Fitting an antibody to a DUF2007 domain

How do you cover a protein's greasy side chains without stranding the charges beside them? Burying hydrophobic surface pays, but any polar group that loses its water needs a new partner. We face that problem on a DUF2007 domain-containing protein from Alphaproteobacteria.

Here is the target: MIAIIKTNNPVTMSFARSVLQDSDIGFFMADVNASILEGSVGAILIRLMIIDEDEADARKALIAAGLEKELEPPSK

And here is our starting antibody Fv: VH: EVQLQQSGAELVKPGASVKLSCTSSGFSISDYSIQWVKQRPEEGLEWIGRINASIRSTKYDPKFQGKATITVDTSSNTAYLQLNSLTSEDTALYYCTRSELEDFAYFDYWGQGTLVTVSA VL: DIQMTQSPASLSASVGETVTITCRASGNIFGLLSWFQQKQGKSPQLLVYSASKLFDGVPSRFSGSGSGTQYSLKINSLQPEDFGTYYCQHPTIFRGTFGGGTKLEIK

Computed backbone of the complex, before any changes:
């Protein structure tokens, strides 16, 4: 499984989930653990996870929906 | 009461095709994904594929690509599994089950299973 | 991709005993694991989802735990109706990978 988007923006997350659901791409949300509580912004980033096999399709759908700048770098 | 009712047992010859049905009550299949699972007598559970009924999108395990075709008739709340070019390896119990769309899928309610026997 | 290895393959225990069944994933599945019970001649029934959440109507003597690649189903105070085969599953939209099963026999 890979993270396609990491964000603490609930609007971005809700929209990305809707795009994946409409494209019939399964997803799951995982918390990004904060390393240390030093008052860091984004200590609670949520990872939008998909299976590796869906990466190309998920990227295509999210780019078409205008979320290109939100995407994590492509996996290897 | 959520229920998935499957069609009756099938006895078929090698090379034939069969179409199994799974009729849901207590929910609309348009709100769920319908999954199909194979169980051979001495083997565990094997996922075949599923259909998202609202957009009619299907996914299959590669082992069943070309073997299985999953369809839906939303007006009758029924999903179908067609199995082609039957061989003795297709003799099994076939289950339908449902999963939610938004949360990562878990198979909460199951049909009773349909026995398909392929015999010469 | 993800392989599920379930152990033990079979287990005998007496009524009132506590047993634990384990499932190991070949990679991190982030708690996306379900446990099913299948009684002889019946369809599988969901017991636990998301590693530790009890499905509606399942007795509290069942509990699931684990994270990462290692997961367990614990059955406290076995009852006669608990015999059957138990499966773990990692549900993916591309493959619903099941463990090989654990047959629980009650003495």
């Amino acid at each position: 499984m890979i993270a396609i988007i990491k964000t603490n923006n609930p609007v971005t997350m809700s929209f990305a989930r809707s795009v994946l659901q409409d494209s019939d791409i399964g997803f799951f949300m995982a918390d990004v653990n904060a390393s240390i509580l030093e008052g860091s912004v984004g200590a609670i980033l949520i990872r939008l996870m998909i299976i590796d096999e869906d990466e190309a399709d998920a990227r295509k759908a999210l780019i078409a929906a205008g979320l290109e700048k939100e995407l994590e770098p492509p996996s290897k | 009461e959520v229920q998935l009712q499957q069609s009756g047992a099938e006895l078929v010859k090698p090379g034939a095709s069969v179409k199994l049905s799974c009729t849901s009550s207590g929910f609309s299949i348009s709100d769920y994904s319908i999954q199909w699972v194979k169980q051979r007598p001495e083997e565990g559970l094997e996922w075949i594929g599923r259909i998202n009924a609202s957009i009619r999108s299907t996914k299959y395990d590669p082992k069943f690509q070309g073997k299985a075709t999953i369809t839906v008739d939303t007006s009758s709340n029924t999903a179908y599994l067609q199995l082609n070019s039957l061989t003795s390896e297709d003799t099994a119990l076939y289950y339908c089950t449902r999963s939610e769309l938004e949360d990562f899928a878990y198979f909460d309610y199951w049909g009773q299973g349909t026995l398909v026997t392929v015999s010469a | 991709d993800i392989q599920m290895t379930q152990s033990p393959a079979s287990l005998s225990a007496s009524v009132g005993e506590t047993v634990t069944i384990t499932c190991r994933a070949s990679g991190n599945i982030f708690g996306l694991l379900s446990w099913f019970q299948q009684k002889q001649g019946k369809s599988p029934q969901l017991l636990v989802y998301s590693a530790s959440k009890l499905f509606d109507g399942v007795p509290s003597r069942f509990s699931g735990s684990g994270s990462g690649t290692q997961y367990s189903l614990k059955i406290n105070s076995l009852q006669p109706e608990d015999f059957g085969t138990y499966y773990c599953q990692h549900p993916t939209i591309f493959r619903g990978t099941f463990g090989g099963g654990t047959k629980l026999e009650i003495k």

Every structure and binding outcome you will meet comes from a prediction model, not from a measurement. H: and L: mark the antibody's heavy and light chains, target residues have no prefix, and numbering runs sequentially along each chain.

We begin with H:E102->G and H:D103->E in CDR-H3, plus L:I93->N. The starting antibody has no reliable placement, so we cannot say what the old residues touch. Following these replacements, it is predicted to bind more strongly, and this mutant becomes the best design so far. H:G102 forms a backbone-to-backbone hydrogen bond with F27, while H:E103 rests against F27 and makes a salt bridge with R17. L:N93 has no lasting contact. Glycine's flexibility and glutamate's reach may help seat the loop, though we cannot divide the credit.

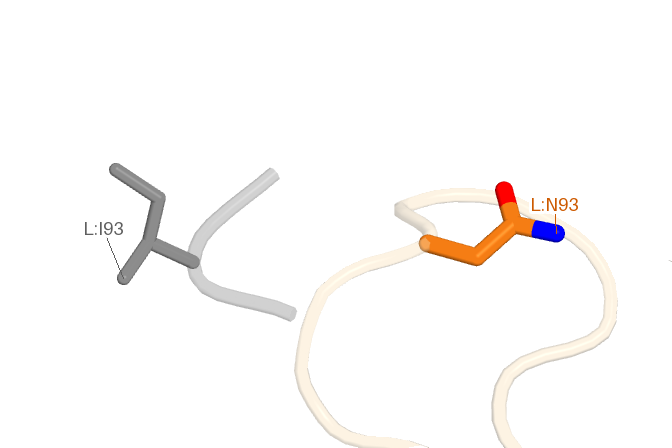
L:I93->N, with the old binder laid onto the new pose and no target residue near enough to draw; close-ups show old side chains in gray, new ones in orange and target residues in blue. In every panel, a dashed line is a polar contact in that particular model; some don't hold up in repeat predictions, and the text doesn't count them.

Now take L:L32->Q, where the leucine lies against F28. For this mutant, the modelled interface binds no differently, so we keep leucine. Glutamine also lies against F28, its methylenes perhaps providing similar cover.

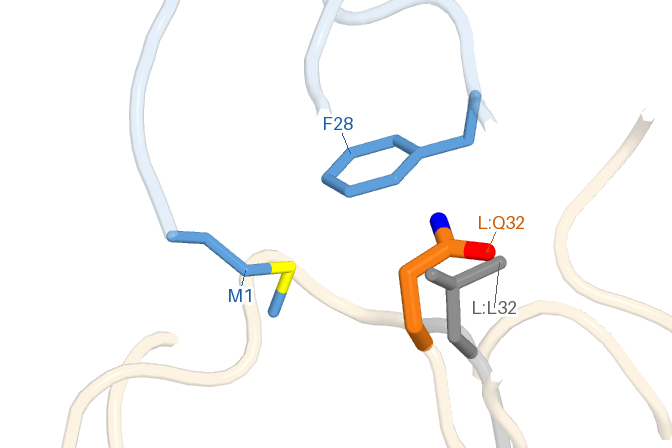
L:L32->Q beside target M1 and F28.

H:S54->K replaces a CDR-H2 serine with no steady partner. Binding is expected to stay level, and we leave the mutant aside. The lysine forms a salt bridge with D22, but H:L101 leaves Q21 and L:F30 leaves M49, which may cancel the benefit.

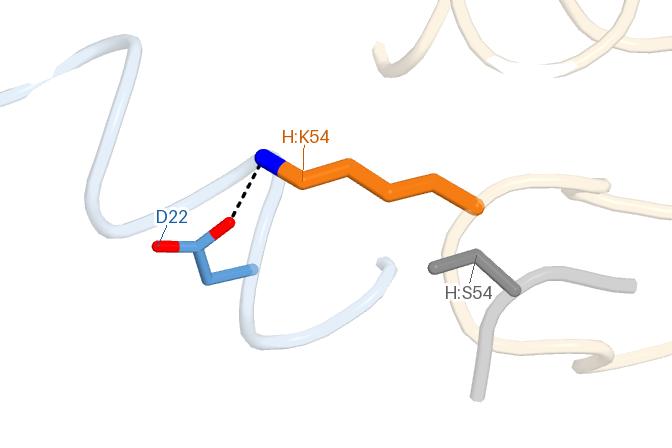
H:S54->K beside target D22.

Next come H:L101->T, H:G102->T and L:T92->I. The old residues touch Q21, the F27 backbone and I51, respectively. The prediction is essentially unchanged binding, so none is kept. H:T101 loses contact, H:T102 trades the backbone bond for packing on Q21, and L:I92 meets F28. Other contacts with M1, D24 and G26 go, so the interface seems to tolerate some rearrangement.

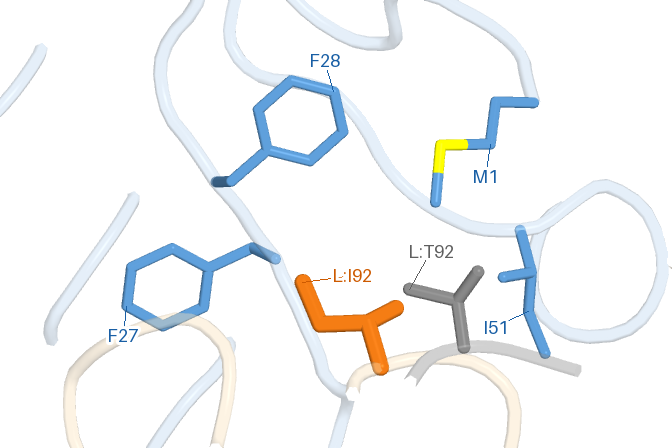
L:T92->I beside target M1, F27, F28 and I51.

We return to H:S54->K, now with H:F104->M and L:F94->N. Of the old residues, only H:F104 engages the target, covering M1, G26, F27, F28 and I51 and bonding to the F27 backbone. In the model this combination helps binding, and we carry all three forward. H:M104 keeps the backbone bond and exchanges F28 for I50. L:N94 packs against I51 and hydrogen-bonds to E53 and D54, H:K54 pairs with D22, and L:N93 now bonds to D24. Since the lysine alone was neutral, the gain probably involves the other replacements.

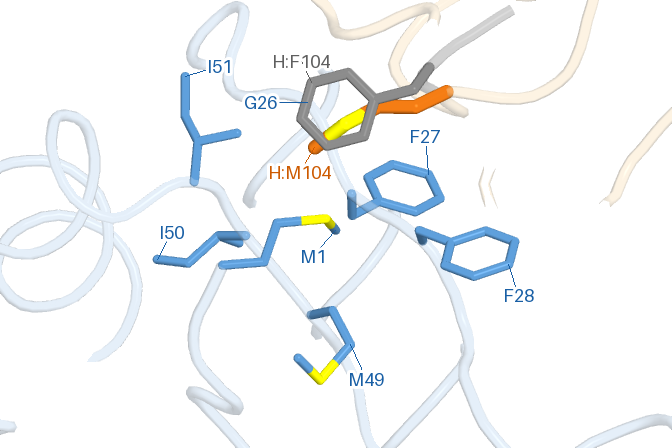
H:F104->M among target M1, G26, F27, F28, M49, I50 and I51.

Consider H:S57->A, H:M104->N and L:N94->R. The serine hydrogen-bonds to D24, the methionine covers the patch around F27, and the asparagine engages I51, E53 and D54. Following these replacements, predicted binding is about as strong as before, and we keep none. H:A57 only packs on D24, and H:N104 retains just the backbone bond. L:R94 packs on I51 and E53 and forms a salt bridge with D54, possibly offsetting those losses.

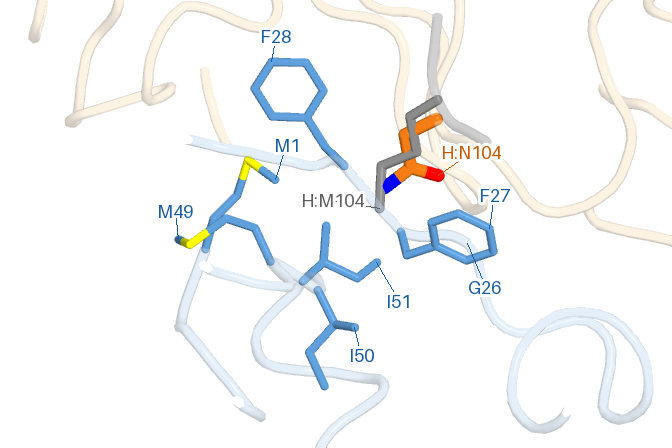
H:M104->N among target M1, G26, F27, F28, M49, I50 and I51.

In H:K54->L, H:G102->L and L:H90->K, we replace the partner of D22, a backbone partner of F27 and a histidine that grazes M1. For this mutant, the computed interface binds worse, and we move on without it. H:L54 and L:K90 find no stable partners. H:L102 presses on Q21 and F27 without the backbone bond, and H:M104 loses M1 and I50. The added packing apparently cannot repay what is lost.

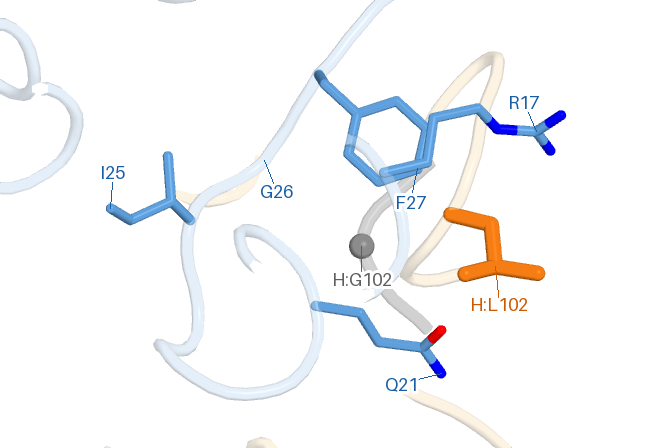
H:G102->L beside target R17, Q21, I25, G26 and F27.

H:S33->Y changes a CDR-H1 serine that makes no consistent contact. Binding is expected to increase, giving us a new best design so far. Tyrosine hydrogen-bonds to D24, plausibly because it carries its hydroxyl much farther out. L:N93 gains a bond to D54, while the H:K54 salt bridge with D22 disappears, along with some CDR-H2 packing on D24.

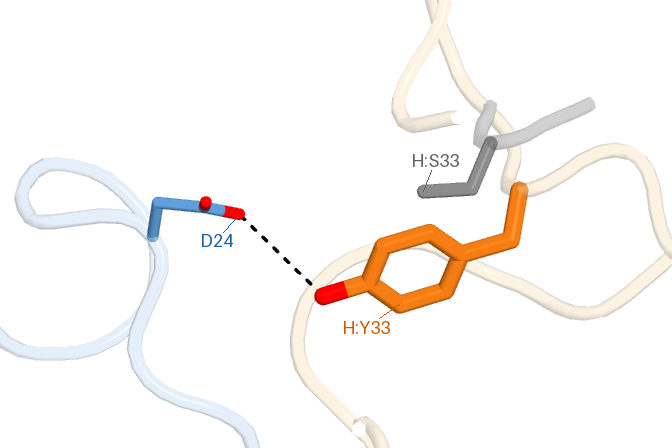
H:S33->Y beside target D24.

Now look at H:R56->G, removing an arginine with no regular target partner. The predicted call is no real effect, and arginine stays. Glycine makes no contact either, suggesting that this side chain matters little to the interface.

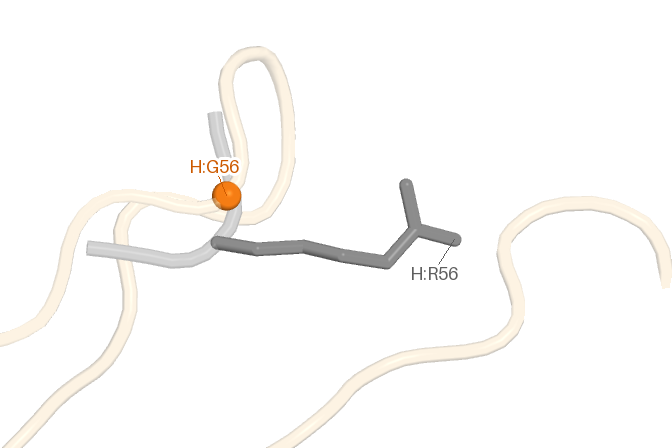
H:R56->G, with no target residue near enough to draw.

Then we have H:G102->V, H:E103->V and L:F30->Q. The heavy-chain pair holds F27 and R17, and the phenylalanine covers M1 and M49. In the model this hurts binding badly, so we keep none of it. The pose shifts. H:V102 packs on F27 without the backbone bond, H:V103 merely brushes it, and the R17 salt bridge is gone. L:Q30 hydrogen-bonds to R47 but gives up both methionines. Several anchors go together, which likely explains the size of the drop.

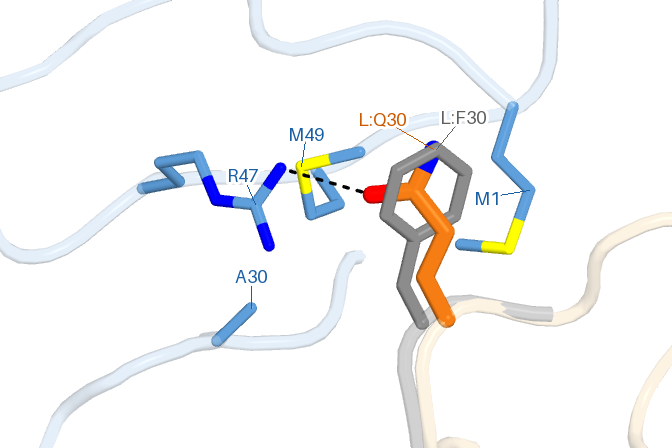
L:F30->Q beside target M1, A30, R47 and M49.

Take H:Y33->D, H:I55->S and L:F30->Y. The tyrosine bonds to D24, the isoleucine packs against it, and the phenylalanine covers M1 and M49. Following these replacements, the antibody is predicted to bind far more weakly, and they are dropped. L:Y30 still covers the methionines, but H:D33 has no partner, H:S55 hardly reaches D24, and CDR-L3 loses packing on G26 and I51. I suspect the changes around D24, where an acid replaces a hydrogen-bond donor.

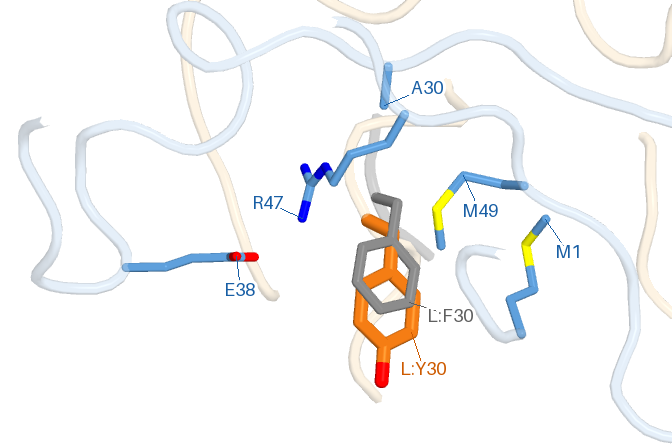
L:F30->Y beside target M1, A30, E38, R47 and M49.

With H:G102->S, H:E103->G and L:N94->G, we change residues touching the F27 backbone, R17 and the F27 side chain, and I51. For this mutant, modelled binding is much worse, and we discard it. No trustworthy pose remains to inspect. Removing the glutamate while adding flexibility to both loops may leave too little to position them.

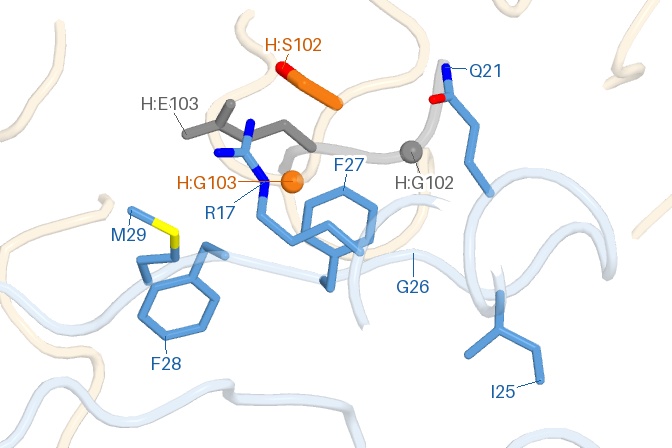
H:G102->S and H:E103->G with target R17, Q21, I25, G26, F27, F28 and M29.

Next are H:N52->D, H:I55->M and H:G102->D. The asparagine bonds to D24, the isoleucine rests on it, and the glycine bonds to F27. Binding is expected to fall sharply, so the best design so far stands. Again the model cannot settle on a pose. Repulsion between H:D52 and D24 is plausible, as is a poor fit for aspartate at H:102, but neither is tested alone.

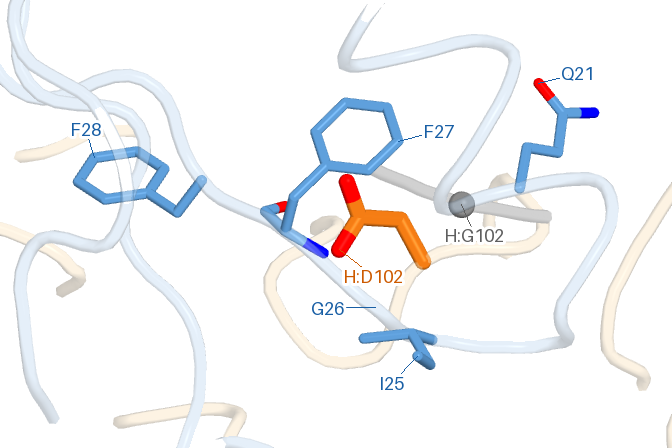
H:G102->D, laid onto the earlier design's pose, beside target Q21, I25, G26, F27 and F28.

Look now at H:S57->N, where the serine by this stage only skims D24. The predicted call is little change, and we do not adopt it. Asparagine hydrogen-bonds to D24, but L:N93 loses its bond to D54, perhaps an even trade.

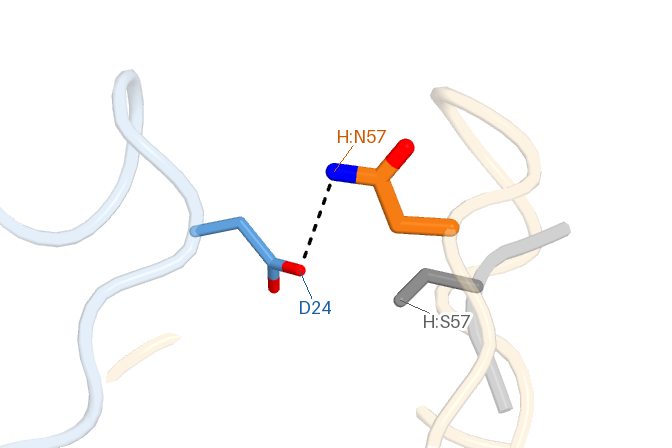
H:S57->N beside target D24.

H:S57->D changes that same serine, together with L:G96->A at a glycine with no sustained contact. In the model this helps binding, and we keep both. Neither new residue holds the target. Instead H:K54 forms a salt bridge with D24 and L:F30 packs on R47, while H:Y33 and H:N52 lose their bonds to D24 and H:M104 leaves I51. The aspartate might orient the lysine, or the alanine stiffen its loop, but the contacts do not settle why this wins.

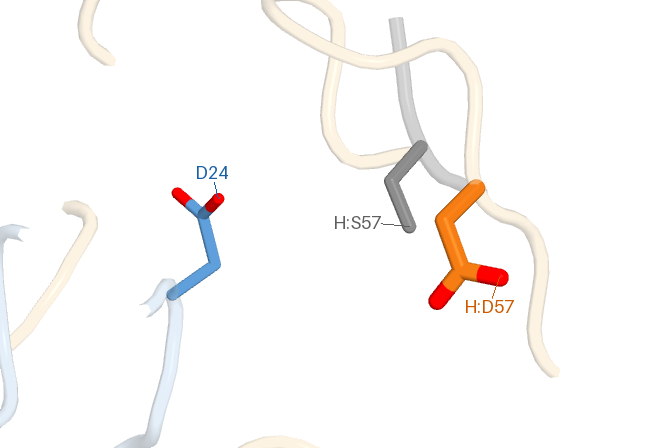
H:S57->D beside target D24.

H:M104->F restores the original residue where methionine now covers G26, F27 and F28 and bonds to the F27 backbone. Following this replacement, the antibody is predicted to bind far more weakly, so methionine stays. Yet phenylalanine keeps those contacts and adds M1 and I51. Contacts alone do not explain the loss; perhaps the rigid ring strains a fit that flexible methionine accommodates.

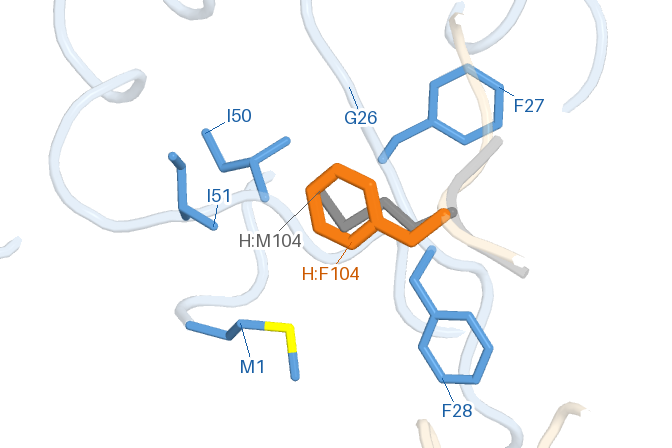
H:M104->F among target M1, G26, F27, F28, I50 and I51.

Our overall best is therefore the mutant that added H:S57->D and L:G96->A. It also carries H:S33->Y, H:S54->K, H:E102->G, H:D103->E, H:F104->M, L:I93->N and L:F94->N. It has a confidently modelled interface and is predicted to bind far better than the start.

Here is its sequence: VH: EVQLQQSGAELVKPGASVKLSCTSSGFSISDYYIQWVKQRPEEGLEWIGRINAKIRDTKYDPKFQGKATITVDTSSNTAYLQLNSLTSEDTALYYCTRSELGEMAYFDYWGQGTLVTVSA VL: DIQMTQSPASLSASVGETVTITCRASGNIFGLLSWFQQKQGKSPQLLVYSASKLFDGVPSRFSGSGSGTQYSLKINSLQPEDFGTYYCQHPTNNRATFGGGTKLEIK

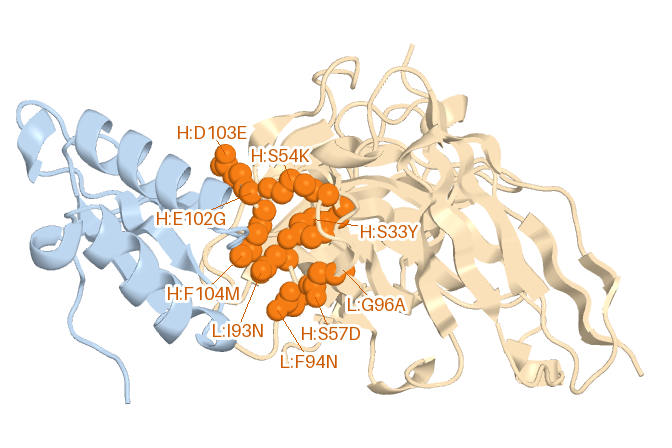
The final complex, with the target in pale blue, the binder in pale orange and side chains that differ from the start as orange spheres.

So what does this target want? The predictions favor a CDR-H3 that pairs with the backbone of F27, with glycine at H:102, glutamate at H:103 to reach R17, and methionine at H:104 over G26, F27 and F28. Around D24, they favor a donor or positive charge, finally supplied by H:K54, with H:I55 packing alongside. H:Y33 helps when introduced, although its hydrogen bond does not last.

On the light chain, they favor an aromatic ring at L:30 over M1, R47 and M49, and leucine or glutamine at L:32 against F28. Small polar residues at L:92 through L:94 cover I51, with L:N93 bonding to D54.

They disfavor phenylalanine at H:104 in the final setting. With less certainty, because these replacements come in groups, they also disfavor losing H:E103, most alternatives to H:G102, and acids at H:33 or H:52, although an acid is accepted at H:57. And an extra contact is no promise of stronger predicted binding, so always ask what the rest of the interface gives up for it.